# Nanobody design against a fungal glutaredoxin-5

Target, mitochondrial monothiol glutaredoxin-5 from Glomeromycetes: MSLRSLTRLSILGRPFTFNTLLTSSFIKNANNEIKSPLVSSILCRYLSDSLKKSLDESVQKNDVVLFMKGTPNRPECGFSRAVVQILTAQGLDFSKIKTYNVLADNELREGVKEYSQWPTVPQVYIKGEFIGGCDIVLNMHHNGELEDLLLKEGLVDPKNELEQEEK

Starting nanobody (VHH): QVKLQESGGGLVQPGESLTLSCAVSVRNFSIYNMGWYRQAPGKQREMVASIFSDGFISYLDSVKGRFTVSRDNTKNTVKLQMNSLKPEDTAIYYCNALAILKRGAENYWGQGTQVTVSS

This is the structural model for those sequences.
Amino acid sequence: MSLRSLTRLSILGRPFTFNTLLTSSFIKNANNEIKSPLVSSILCRYLSDSLKKSLDESVQKNDVVLFMKGTPNRPECGFSRAVVQILTAQGLDFSKIKTYNVLADNELREGVKEYSQWPTVPQVYIKGEFIGGCDIVLNMHHNGELEDLLLKEGLVDPKNELEQEEK
Amino acid sequence: QVKLQESGGGLVQPGESLTLSCAVSVRNFSIYNMGWYRQAPGKQREMVASIFSDGFISYLDSVKGRFTVSRDNTKNTVKLQMNSLKPEDTAIYYCNALAILKRGAENYWGQGTQVTVSS
Repeated sequence: MSLRSLTRLSILGRPFTFNTLLTSSFIKNANNEIKSPLVSSILCRYLSDSLKKSLDESVQKNDVVLFMKGTPNRPECGFSRAVVQILTAQGLDFSKIKTYNVLADNELREGVKEYSQWPTVPQVYIKGEFIGGCDIVLNMHHNGELEDLLLKEGLVDPKNELEQEEK
Repeated sequence: QVKLQESGGGLVQPGESLTLSCAVSVRNFSIYNMGWYRQAPGKQREMVASIFSDGFISYLDSVKGRFTVSRDNTKNTVKLQMNSLKPEDTAIYYCNALAILKRGAENYWGQGTQVTVSS
């Protein structure tokens, strides 16, 4: 409890805290997810029952689901492009990733935000679990958590030791 | 070891132009996603323009049509042409280099260059 507060204080004066502050912002958003009844009602209006059922089926049926702007061959925003780069660097086979171009479907674009309770695109699901957007996926890639998750779930092969030495 | 050196900032009048330049000392510049960010006093740093290793370019909406980003992979440089400058463009401008590796990422920042557009 207090150790994480000390870490925040020691980092505040450093450029490196930028990524940590973004992570802290996401945690704070989760703490504030309980909203007025009016806001909840508005959010439900964008996510129809048929869309919710379709999204439930998609994230459960597919090992990896990516909601993005554009396609993996032609990402249409920098954040979506970075997530594609990260998943490629992890060795994921994009023929096995279910991708959705939210620019082609505005109901989907707004609906996935209600579905995940996450305000931005891109969004990544792995084995039915919402992982996060670009900032979270980048941080998990950098610290090795994404590699560990993908190995644990059997979605990528282990890297050989010679490649690990090169970094 | 890695250095990003911004230059080209200064004090200008509204409607004038500036060209920012960033010289980057890395071995394999072509794998880096390059970006220009800015931070005004009391505000969060925001992306202004990016140019990815594959050539994709993205701009902040408020600068589209006024700013142009470019890169030269033979000279390891990134430039930001800023036309029709407005007082709200006043900020410290930072160069950023991001490489997404097989394992981990390299994320480097320059020290920044001041752009001031007088009111």

The site spans target loop residues P75–C77, the helical stretch G78–A89, and a second patch around L138, H141, H142 and E147, with K159, E163 and Q164 further along. The binder meets it mainly through CDR2 and CDR3. Numbering is sequential along each chain, not by an antibody scheme.

All structures and binding effects here are computed rather than measured, and may be mistaken. Each step makes swaps in the parent sequence, the best binder so far, and they carry forward only if predicted binding improves.

## Step 1

F52→L replaces a CDR2 ring lying against target G78, R81 and Q85. In CDR3, K102→W and G104→L change residues touching target K159 and H141. With these swaps included, the binder is predicted to underperform the parent sequence.

L52 packs only on target C77, while W102 and L104 make glancing contacts. Binder Q44 gains target P119, but L101 loses its backbone hydrogen bond to target H141, suggesting a disturbed CDR3.

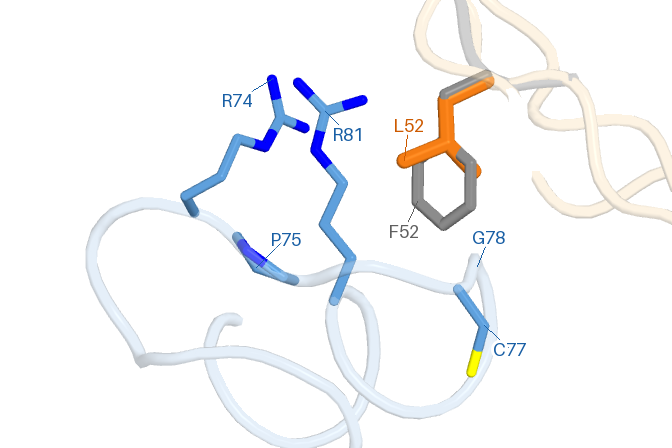
F52→L near target C77, G78 and R81, with the old side chain overlaid in gray, the new one orange and target residues blue. Throughout, dashed lines are the polar contacts of just the one model drawn; the discussion ignores those that don't recur across predictions.

## Step 2

N33→T alters CDR1's hydrogen-bond partner for target Q85. I100→Y changes the packing on target A82, Q85 and I86, and L101→Y sits where the backbone bonds to target H141. The swaps severely compromise predicted affinity.

No reliable pose emerges. Tyrosine may be too bulky at position 100, though any of the three could be responsible.

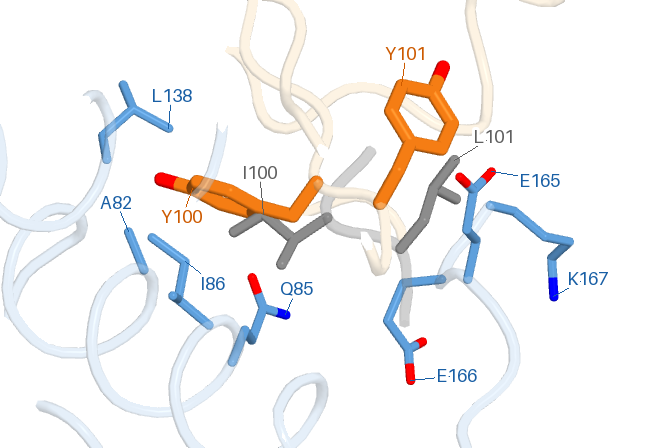
I100→Y and L101→Y with target A82, Q85, I86 and L138.

## Step 3

N33→K, D54→M and F56→D replace, respectively, the hydrogen bond to target Q85, a salt bridge to target R81, and a ring covering target E76, C77 and R81. Predicted binding drops sharply.

The model cannot place this binder confidently. Methionine cannot form the salt bridge, and aspartate may be repelled by target E76.

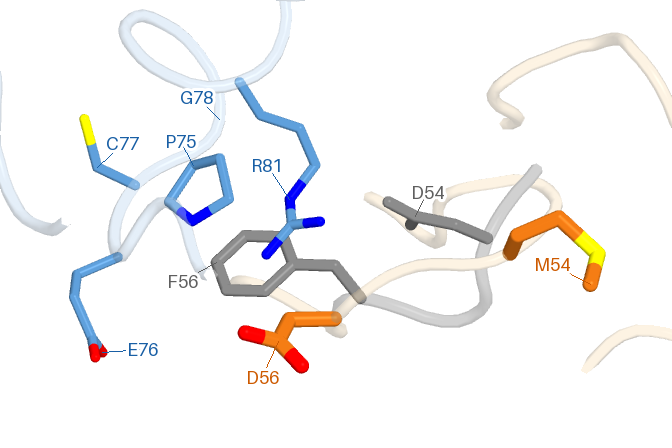
F56→D and D54→M on the parent's pose, near target E76, C77 and R81.

## Step 4

F56→D, at target E76, C77 and R81, now joins L101→P and G104→R, both at backbone bonds to target H141. The modelled complex binds much less tightly than the parent's.

The pose shifts, D56 and R104 only graze the target, and P101 makes no lasting contact. Binder A105 also loses its bond to target H142. Proline lacks a backbone NH and restricts the loop, which may outweigh new packing by binder F52, S58 and L98.

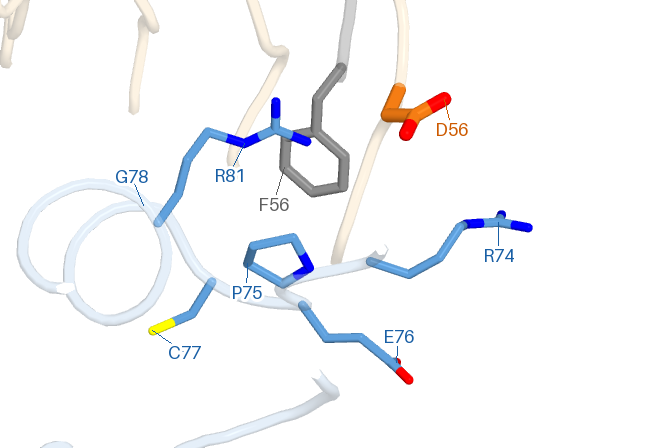
F56→D near target R74, E76 and R81.

## Step 5

F52→Y adds a hydroxyl to the ring at target G78, R81 and Q85. S53→Y enlarges a residue with no stable contact, and L101→Q retains the backbone facing target H141. Carrying these, the complex appears far less stable in the prediction.

Y52 gains a hydrogen bond to the target C77 backbone but leaves Q85. Y53 packs on target R81, and Q101 keeps its bond. These contacts do not explain so large a loss.

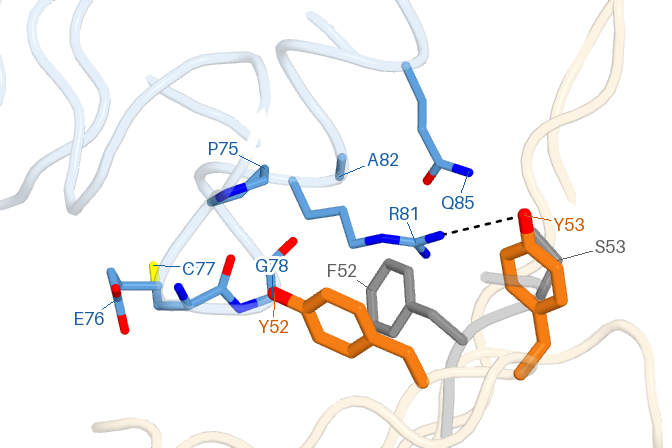
F52→Y and S53→Y with target C77, G78, R81 and Q85.

## Step 6

D54→E lengthens the acid paired with target R81, R103→S removes the base paired with target E147, and N107→G changes a residue without steady contact. Computationally, this binder compares unfavorably with the parent sequence.

E54 keeps its salt bridge in a shifted pose, while S103 and G107 hold nothing. The missing charge pair at target E147 is a likely cost.

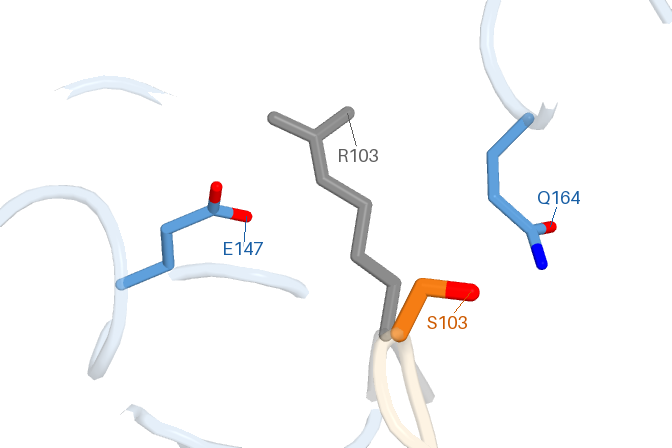
R103→S with target E147 and Q164.

## Step 7

F56→Q and I100→Y change the packing on target E76, C77 and R81 and on A82, Q85 and I86. R103→Q neutralizes the partner of target E147. With all three, the binder is expected to fall far short of the parent sequence.

Its placement is uncertain, perhaps because two hydrophobic contacts and a salt bridge are disturbed together.

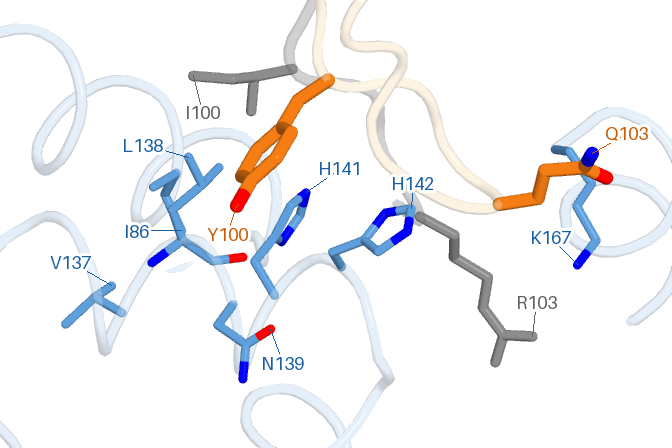
I100→Y and R103→Q on the parent's pose, near target I86, L138 and H141.

## Step 8

I100→K puts a charge at the contact with target A82, Q85 and I86. L101→F and R103→H alter the residues bonded to target H141 and E147. The swaps greatly weaken predicted affinity.

No dependable pose results. Lysine probably suits the partly nonpolar patch poorly, and histidine is shorter than arginine and mostly neutral.

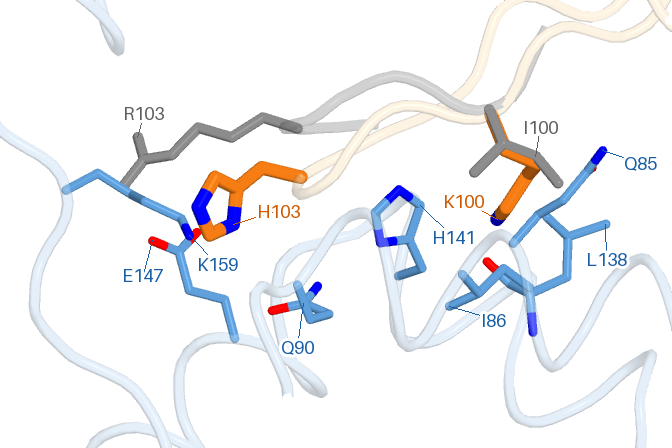
I100→K and R103→H on the parent's pose, near target Q85, I86 and E147.

## Step 9

F52→I replaces the ring at target G78, R81 and Q85, while L101→V and G104→M change both residues bonded to target H141. Computed binding falls steeply.

The model finds no convincing arrangement. Isoleucine lacks the ring's flat face, and the other swaps may restrict the CDR3 backbone.

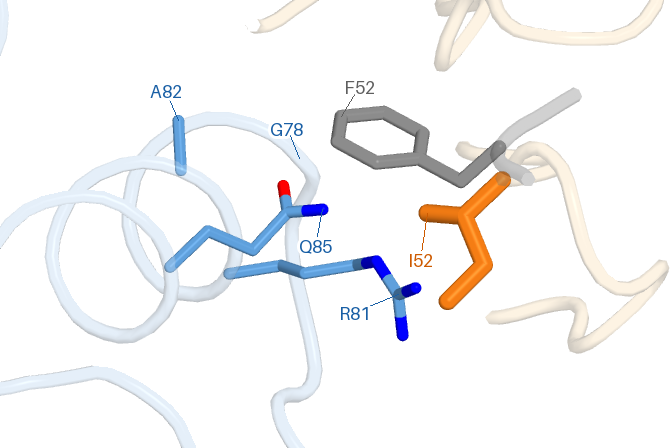
F52→I with target G78, R81, A82 and Q85.

## Step 10

S53→D and N107→I change residues without steady contacts, and G104→Y adds a ring at the backbone bond to target H141. The complex is predicted to bind less tightly than the parent's.

In a shifted pose, D53 pairs with target R81, Y104 packs on H142 and I107 on L138. Yet binder positions 104 and 105 lose their backbone bonds to the histidines, which the extra contacts apparently cannot repay.

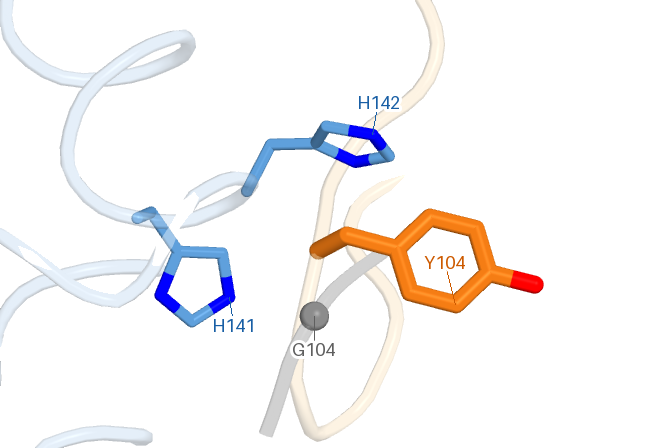
G104→Y with target H141 and H142.

## Step 11

D54→E and F56→P alter the salt bridge to target R81 and the packing on E76, C77 and R81. G104→R changes the residue bonded to target H141. With these, the modelled complex appears less stable than the parent's.

P56 still touches target E76 and C77, but neither it nor E54 holds R81, and R104 loses the backbone bond. Since E54 keeps its bridge in step 6, that contact seems to depend on its surroundings.

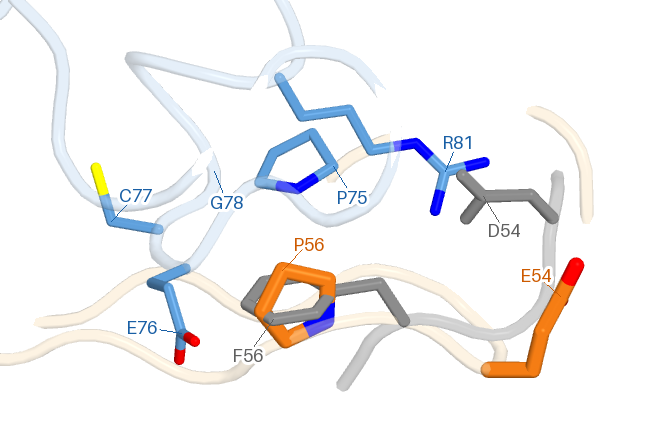
F56→P and D54→E with target E76, C77 and R81.

## Step 12

F56→G removes the ring at target E76, C77 and R81. G104→F and A105→S change the residues whose backbones bond to target H141 and H142. Computationally, the binder compares very poorly with the parent sequence.

No trustworthy pose is found. Lost CDR2 packing and a crowded CDR3 could both contribute.

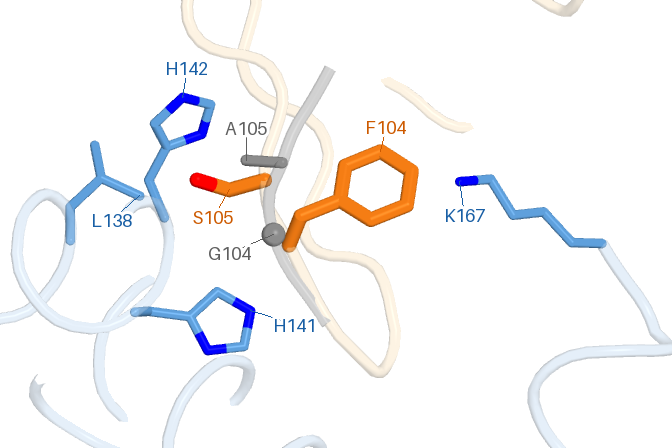
A105→S and G104→F with target L138, H141 and H142.

## Step 13

F52→W enlarges the ring at target G78, R81 and Q85, I100→V shortens the side chain at A82, Q85 and I86, and G104→R again sits at H141. As long as these are included, the binder is predicted to trail the parent sequence.

W52 retains all three partners. R104 keeps its backbone bond and adds a salt bridge to target E166. V100 loses target A82, a possible cost, but the contacts give no clear explanation.

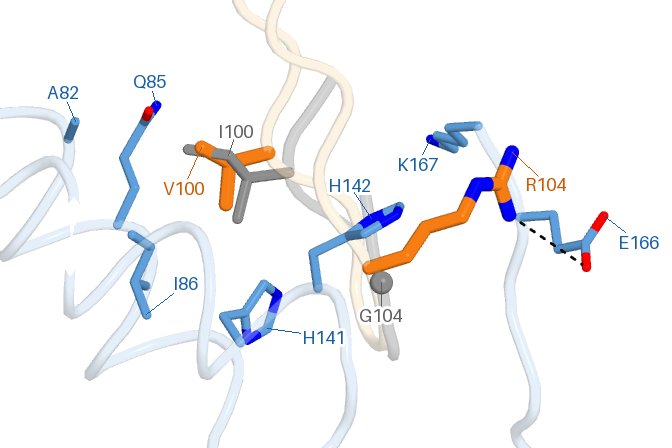
I100→V and G104→R with target A82, I86, H141 and E166.

## Step 14

S50→D and S58→D put acids at CDR2 positions without steady contacts, and K102→R changes the residue packed on target K159. The swaps strongly boost predicted affinity, and this variant becomes the parent sequence.

The pose shifts. D58 packs on target C77 and hydrogen-bonds to the G78 backbone, while D50 and R102 only brush the target. Backbone NH groups at the start of a helix often welcome a carboxylate, so D58 is a plausible contributor, though it is not tested alone.

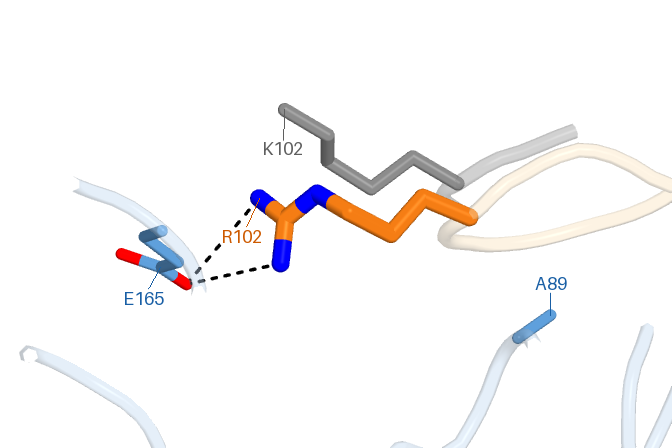
K102→R near target A89 and E165, with the old binder overlaid on the new pose.

## Step 15

F56→M replaces the ring spanning target E76–G78 and R81, D58→G removes the side chain at C77 and G78, and G104→K sits at H141. Predicted binding drops far below that of the new parent sequence.

In a shifted pose, K104 keeps the backbone bond, but M56 touches only target R81 and G58 has no steady partner. The weakened grip around target C77 probably matters.

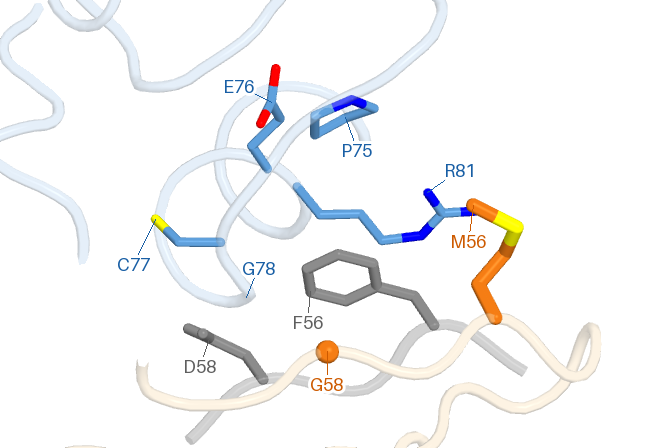
F56→M and D58→G with target E76, C77, G78 and R81.

## Step 16

D50→S and R102→K restore starting residues where the parent only grazes target G78, and A89 and H141, respectively. S53→Q lengthens a residue without steady contact. The complex is predicted to bind more tightly than the parent's, and all three swaps are kept.

The pose shifts again, and K102 forms a salt bridge with target E163, which may explain the gain. S50 and Q53 lightly touch target G78 and Q85.

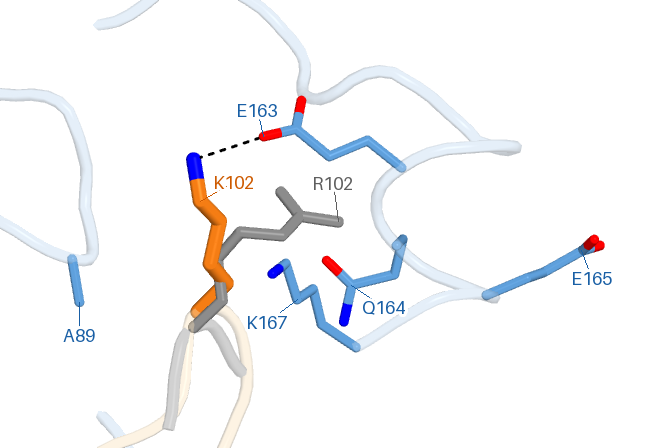
R102→K with target A89, E163 and Q164.

## What the target wants

The best design, from step 16, has a confidently modelled interface and far better predicted binding than the start, from which it differs only by S53→Q and S58→D.

Final sequence: QVKLQESGGGLVQPGESLTLSCAVSVRNFSIYNMGWYRQAPGKQREMVASIFQDGFIDYLDSVKGRFTVSRDNTKNTVKLQMNSLKPEDTAIYYCNALAILKRGAENYWGQGTQVTVSS

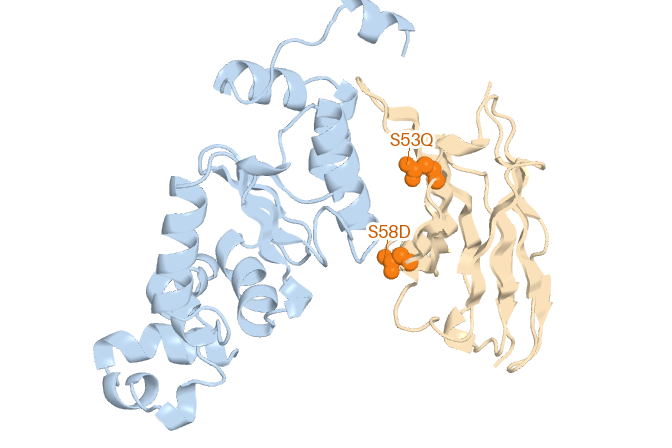
The final complex, with the target pale blue, the binder pale orange and side chains that differ from the start as orange spheres.

Because swaps come in groups, single-position preferences are inferences. Around target E76–Q85, the predictions favor flat nonpolar rings at binder F52 and F56, an acid at D54 for target R81, and a short acid at D58 for the target G78 backbone. Binder N33 supplies an amide for target Q85. Binder M47 and L98 add hydrophobic packing on target F79 and L138.

In CDR3, they favor a branched aliphatic I100 against target A82, Q85 and I86, and positive K102 and R103 for target E163 and E147. Binder L101, G104 and A105 hold target H141 and H142 through backbone bonds, with glycine the favored residue at 104.

The predictions argue against bulk or charge at binder position 100, added side chains at 104, losing either CDR2 ring, and trading backbone bonds or salt bridges for extra packing.